# Reshaping a minibinder against an ACT domain-containing protein

The target was an ACT domain-containing protein from the Parcubacteria group. The site was a face of β-strands, largely hydrophobic in the middle and charged around the rim.

Target sequence: MKTINKNISAEKNFPIITVIGEDSKGIVAQISNLLWKKNVNIEEIKQGVIKGRFFMVMAVNLTQANIDFQGLAKELKLLGKKINLDISLYNKEVFTTINNI

Starting minibinder, 92 residues: MSEEEKRILELMEELIEKLRELLENVENGGTVSDEEAEEILDMFPEVGPSPDEEEIFEMAIFTLKLAAEMGNREQMIKIIKFLLEMVEALKQ

This is the structural model for those sequences.
């Protein structure tokens, strides 16, 4: 597992998937299934539900993926529309030590 | 209501007001500075969230900073609304 630190120059770029919307059954499973089909590895997941609202952040690894960043962003947006969630993909270096979230 | 509970409620209302002002600014074409995002993040522990709620709030603030850096107004709005929902839920 890689430590993310926002003040250190990154040697790896882990795109970030964010998910916002109403909580429902199978959100993580549906997103993970898309990622698995594209050979995208999940490096870190954080999620929570507050009063029926779902929020999730995933760091993903595209080094062995069957899809580039732009293609994945498109597929995630289409999935979000299908399951009525806001799913976004960010191509930013995000490094946070466990001590400094 | 105890003095402690009254103080926490006042802090919650202050946080809600700051979030509403931030939302209005973004809706009118503004953005969110890192300093504004950090100020809001620093206020949240004072309202007494659970550790899980605090972690979710921190993730949302991190994402808000990313959205602001990328100029993604629609995402900034959605995240600020989510933050408002969280704090309002804690008041109840």
């Amino acid at each position: 597992m890689k430590t993310i630190n926002k003040n250190i120059s990154a040697e790896k770029n882990f795109p970030i998937i964010t998910v916002i919307g109403e909580d429902s059954k199978g959100i993580v499973a549906q997103i993970s299934n898309l990622l698995w089909k594209k050979n995208v590895n999940i490096e870190e997941i954080k999620q929570g539900v507050i009063k029926g609202r779902f929020f999730m952040v995933m760091a993903v690894n595209l080094t062995q993926a069957n899809i580039d960043f732009q293609g994945l962003a498109k597929e995630l947006k289409l999935l979000g529309k299908k399951i009525n969630l806001d799913i976004s993909l960010y191509n930013k270096e995000v490094f946070t030590t466990i001590n400094n979230i | 209501m105890s003095e402690e509970e009254k103080r926490i409620l006042e802090l919650m209302e202050e946080l809600i007001e700051k979030l509403r002002e931030l939302l209005e600014n973004v809706e009118n074409g503004g953005t969110v500075s890192d300093e504004e995002a950090e100020e809001i993040l620093d206020m949240f522990p004072e309202v007494g969230p659970s550790p899980d709620e605090e972690e979710i709030f921190e993730m949302a603030i991190f994402t808000l900073k990313l959205a602001a850096e990328m100029g993604n107004r629609e995402q900034m709005i959605k995240i600020i609304k989510f933050l408002l929902e969280m704090v309002e839920a804690l008041k109840q």

All structures and binding outcomes described here were computed by a structure prediction model, and none was measured.

The binder laid helices 3 and 4 across the strands. Its M59, A60, T63 and F82 surrounded target F55, while I56 and M86 met target I50 and L66 and M70 met target Y90. In each round, substitutions were made in the template, meaning the best design so far.

## Round 1: M86→S

M86, in helix 4, rested against target I50. With serine there, computed binding went up sharply, and the variant became the template. S86 still touched I50, and binder L90 now reached target K51. The shorter side chain probably let the end of the helix settle closer to the target.

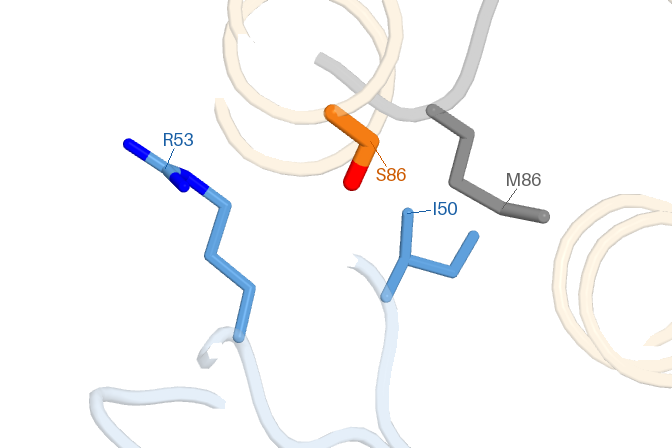
M86→S beside target I50 and R53, with the old side chain gray, the new one orange and target residues blue. Dashes in these pictures mark polar contacts in a single prediction; only those that persist from model to model count as bonds in the text.

## Round 2: E53→Q + E55→D + I79→V

In helix 3, E53 touched target I50 and E55 formed a salt bridge with target K46; I79, in helix 4, grazed target I20 and Y90. The set was predicted to be harmless but offered no gain, so the template stayed. Q53 kept its contact, D55 scarcely reached K46, and V79 grazed only I20. Binder A67 and M70 lost target Y90 and N91, respectively. The salt bridge appeared dispensable.

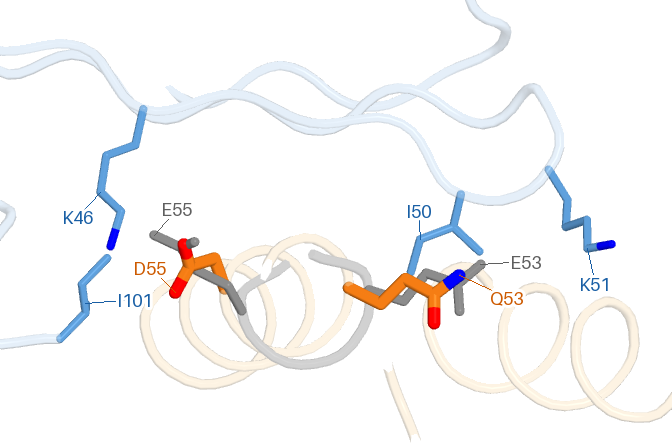
E53→Q and E55→D with target K46, I50 and K51.

## Round 3: N25→R + M70→Q + N72→M

M70, in helix 3, lay against target Y90 and N91, whereas N25 in helix 1 and N72 in a loop had no stable target partner. The modelled interface improved, and all three substitutions were carried forward. Q70 kept both contacts and added a hydrogen bond to the N91 backbone, M72 leaned on Y90, and R25 stayed uninvolved. Either the amide's hydrogen bond or the added hydrophobic cover on the tyrosine could account for the gain.

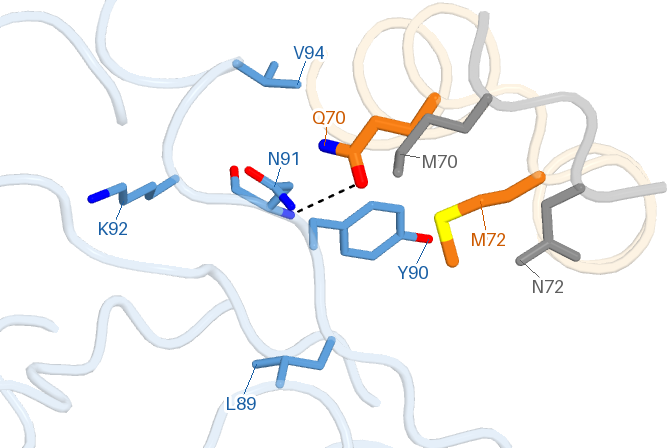
M70→Q and N72→M near target Y90, N91 and K92.

## Round 4: E53→V + L66→F + S86→T

E53 and S86 both touched target I50, and L66, in helix 3, met target I16 and Y90. The combination was predicted to be very damaging and was dropped. V53 and T86 remained on I50, F66 exchanged I16 for target V94, and binder I56 picked up target F55. The larger ring or the β-branched residues, which suit helices poorly, may have disturbed the fit.

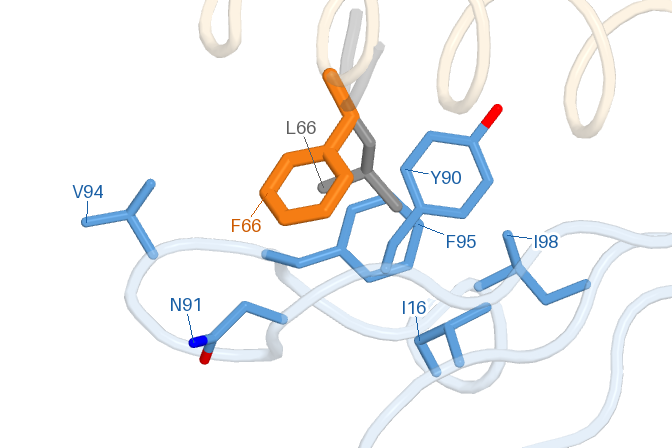
L66→F among target I16, Y90 and V94.

## Round 5: L90→M

L90, near the end of helix 4, contacted target I50 and K51. Methionine was predicted to be tolerated without benefit, and leucine stayed. M90 met the same partners, suggesting that either hydrophobic chain could cover this edge.

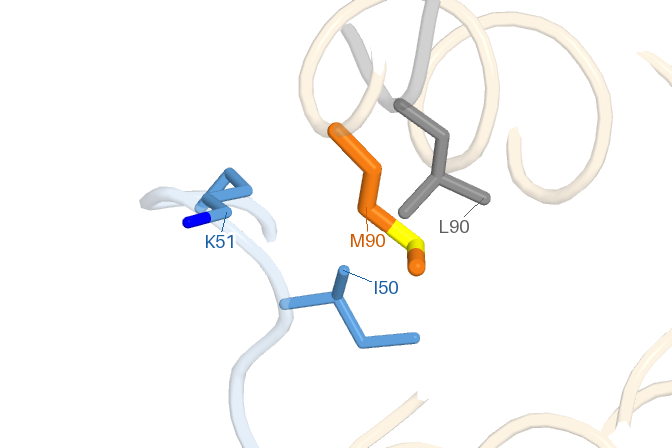
L90→M beside target I50 and K51.

## Round 6: E53→D + I56→V

E53 sat against target I50, and I56, a turn along helix 3, spanned target G48, V49 and I50. The pair was expected to enhance affinity and entered the template. D53 held on to I50, while V56 kept G48 and I50 but released V49. Each side chain lost one carbon, which may have seated the helix more comfortably against the strand, although neither was tested alone.

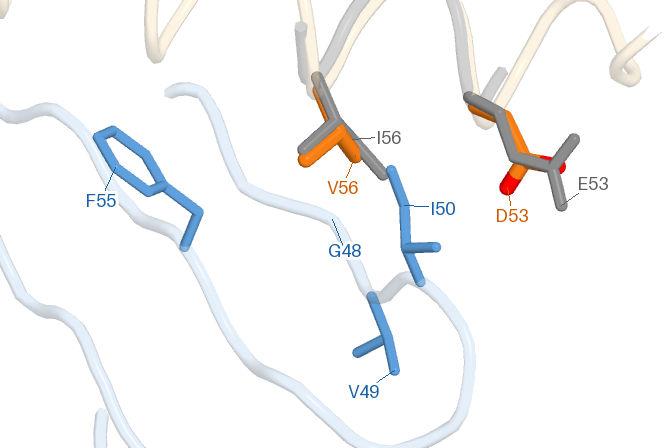
I56→V and E53→D with target G48, V49 and I50.

## Round 7: E55→K + T63→A + L84→I

T63, in helix 3, touched target T18, F55 and Y90. E55 by now had no lasting target contact, nor did L84 in helix 4. Computed binding was essentially unchanged, and the template stood. A63 touched only F55, and K55 and I84 engaged nothing on the target, but binder V56 gained target V49 and binder F62 gained target V57. Losses and gains may have cancelled.

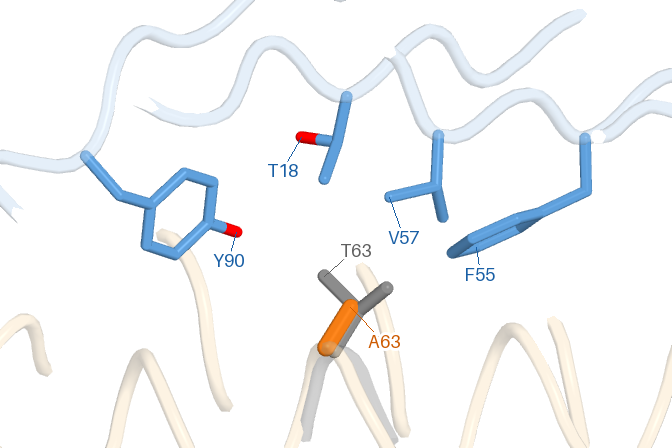
T63→A with target T18, F55, V57 and Y90.

## Round 8: M59→N + A67→V + A89→Y

From helix 3, M59 stretched across target K46, Q47, F55 and V57, and A67 touched target Y90; A89, in helix 4, met target K51. The modelled interface deteriorated severely, and the set was discarded. N59 retained only K46, V67 stayed on Y90, and Y89 added target R53. Binder T63 lost target T18 and Y90, and binder Q70 lost target N91. A short polar amide seems a poor replacement for methionine over a hydrophobic patch, though the two enlarged side chains may share the blame.

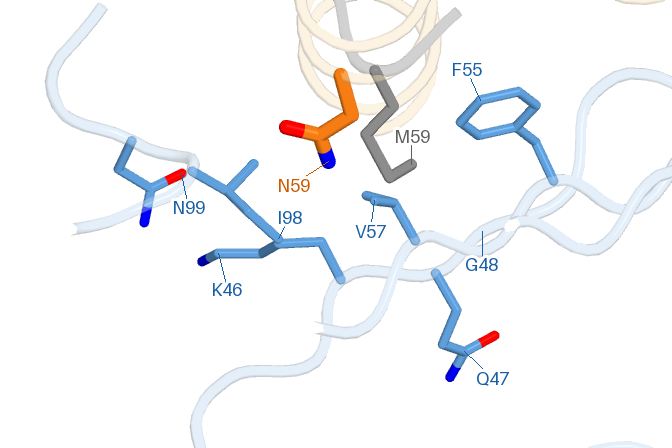
M59→N facing target K46, Q47, F55 and V57.

## Round 9: D52→E + T63→A + Q75→P

D52, in helix 3, had no regular target partner, T63 still touched target T18, F55 and Y90, and Q75, early in helix 4, lay on Y90. Together the substitutions were predicted to be advantageous, giving a new template. E52 remained free, A63 kept only F55, and P75 met Y90. Binder I79 gained F55, while A67 lost Y90.

Proline is often comfortable in a helix's first turn and fits well against aromatic rings, and alanine may have made room around F55. T63→A had brought no net gain with other partners in round 7, so the credit remained unresolved.

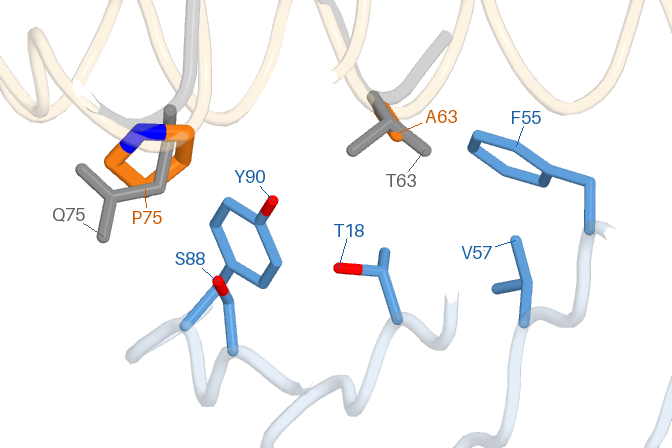
T63→A and Q75→P with target T18, F55 and Y90.

## Round 10: E58→K + M72→A + S86→M

E58, in helix 3, made no consistent target contact, M72 covered target Y90, and S86 touched target I50. Computed binding went down, and the template was retained. K58 reached target I101, A72 only brushed Y90, and M86 sat on I50. Binder A67 regained Y90, but I79, E85 and L90 lost their packing against target F55, R53 and K51, respectively. Consistent with round 1, methionine at 86 may have propped helix 4 away.

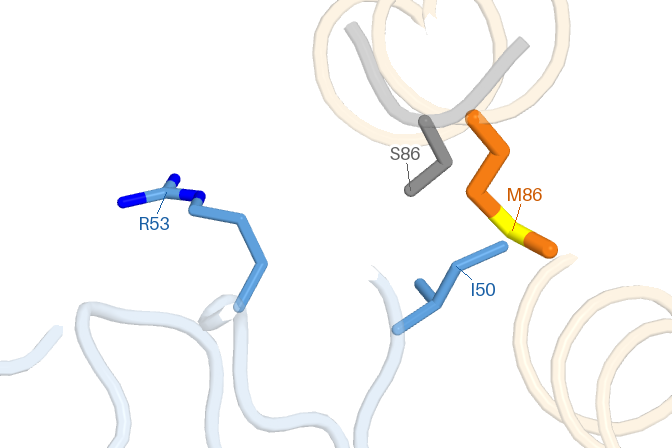
S86→M beside target I50 and R53.

## Round 11: F62→Y + M72→A + F82→L

F62, in helix 3, touched target V57, M72 lay on target Y90, and F82, in helix 4, nestled among target I20, R53 and F55. The set was expected to reduce affinity greatly and was rejected. The binder shifted position: Y62 and A72 had no stable partners, L82 met target I50 instead, and binder D53, Q70 and E85 lost contacts. Removing the central ring at 82 was a plausible cause, but the other substitutions could also have contributed.

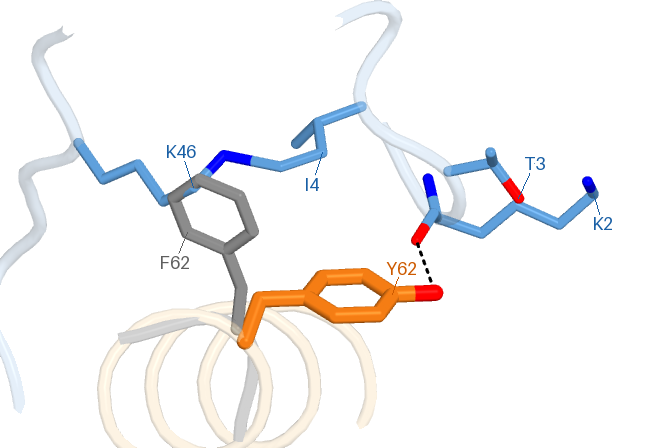
F62→Y with target K2, T3, I4 and K46, the old binder superimposed on the new pose.

## Round 12: D53→N + V56→F + L90→V

All three original residues touched target I50, with V56 also on target G48 and L90 on target K51. The change was predicted to be very harmful and was not kept. N53 stayed on I50, F56 extended to target F55, and V90 lost K51. Binder F57 gained I50 as S86 left it, and binder L66 lost target Y90. A bulky ring at 56 may have wedged the helix out of its seat.

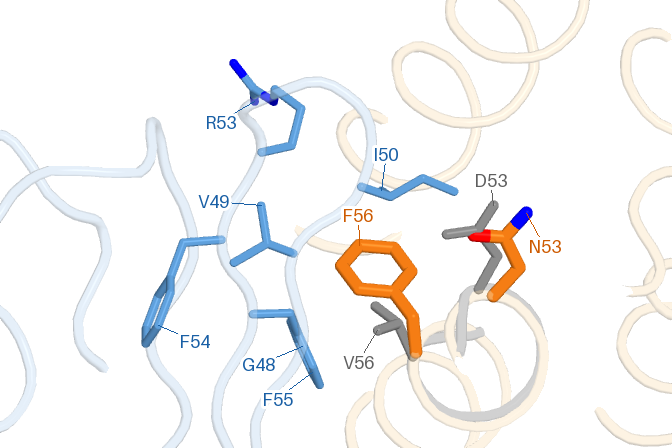
V56→F and D53→N with target G48, I50 and F55.

## Round 13: A60→V

A60, in helix 3, faced target F55. With valine, computed binding fell steeply, so alanine stayed. V60 still touched F55, but binder I79 no longer did, and target Y90 lost binder Q70 while gaining A67. This lone substitution suggested that there was little room to spare against the F55 ring.

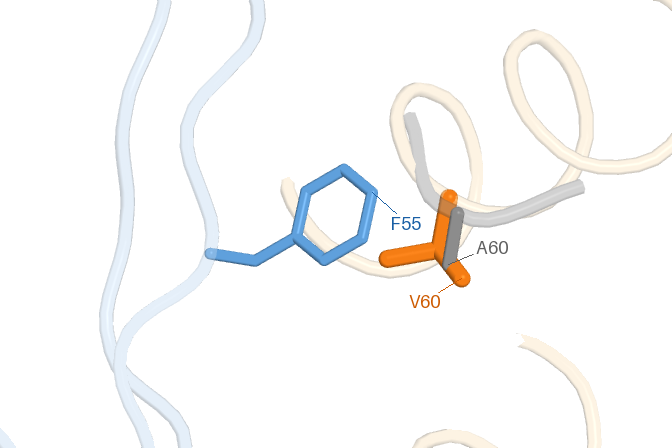
A60→V against target F55.

## Round 14: E85→D

E85, in helix 4, lay along target R53 and formed a salt bridge with it. Aspartate was predicted to be harmless, though no better, and the template was unchanged. D85 touched R53 without the salt bridge, implying that this charge pair contributed little.

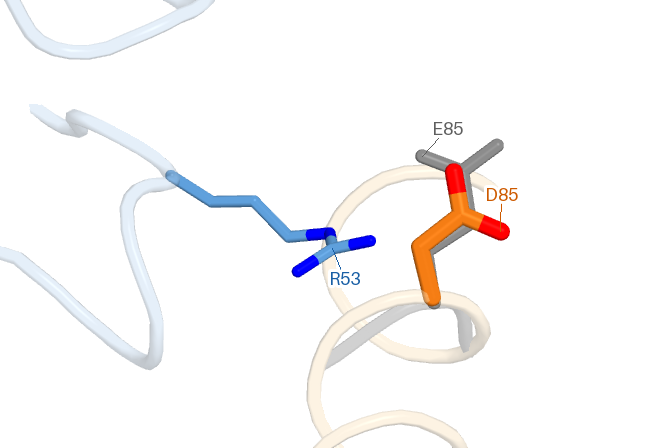
E85→D beside target R53.

## Round 15: E38→A + M59→I + I79→L

E38, in helix 2, had no stable target contact, M59 spanned target K46, Q47, F55 and V57, and I79 touched F55. The modelled interface deteriorated markedly, and the set was dropped. A38 remained uninvolved, I59 lost Q47, and L79 added target I20. Binder A63 came off F55, while A67 gained target Y90. Hydrophobicity alone seemed insufficient here, perhaps because altered branching at 59 or 79 spoiled the fit around F55.

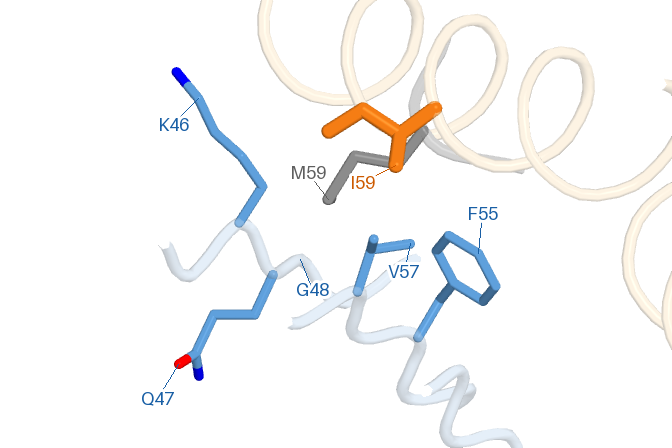
M59→I with target K46, Q47, F55 and V57.

## Round 16: L41→I + A60→F + S86→R

L41, in helix 2, did not engage the target, whereas A60 touched target F55 and S86 touched target I50. The combination was predicted to be severely damaging and was discarded. The binder could not be placed reliably, so no contacts could explain the result. Crowding at 60 and 86 would agree with earlier rounds.

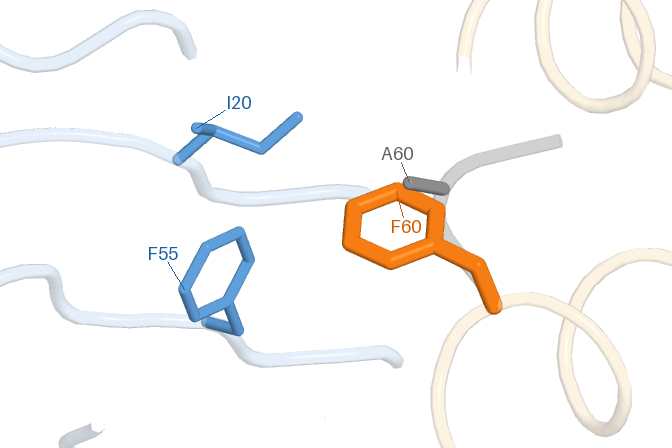
A60→F with target I20 and F55.

## The resulting design

The best design overall came from round 9 and carried N25→R + D52→E + E53→D + I56→V + T63→A + M70→Q + N72→M + Q75→P + M86→S. Its computed binding was far better than that of the starting design, and its interface was modelled with confidence.

Final sequence: MSEEEKRILELMEELIEKLRELLERVENGGTVSDEEAEEILDMFPEVGPSPEDEEVFEMAIFALKLAAEQGMREPMIKIIKFLLESVEALKQ

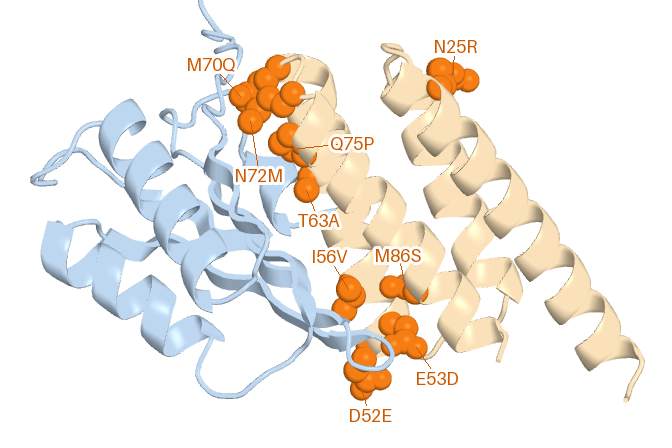
The final complex, with the target pale blue, the binder pale orange and side chains that differ from the start as orange spheres.

## What this target wants from a binder

The predictions favored a closely fitted hydrophobic center on target F55, built from binder M59, A60, A63, I79 and F82, with F62 alongside on target V57. The case for a tiny side chain at 60 was direct, while that for flexible methionine at 59 and an aromatic ring at 82 rested on combined substitutions.

Around target I50, they favored compact binder residues, most clearly S86 and also D53 with V56, plus leucine or methionine at 90 to reach target K51. Around target Y90, the preferred arrangement was nonpolar cover from binder L66, M72 and P75, with Q70 hydrogen-bonded to the backbone of target N91.

The salt bridges to target K46 and R53 appeared expendable, and the one from binder K78 to target D86 went untested. Above all, the predictions argued against bulk at binder positions 60 and 86 and, less certainly, against large rings at 56 and 66, a polar or branched residue at 59, and loss of the ring at 82.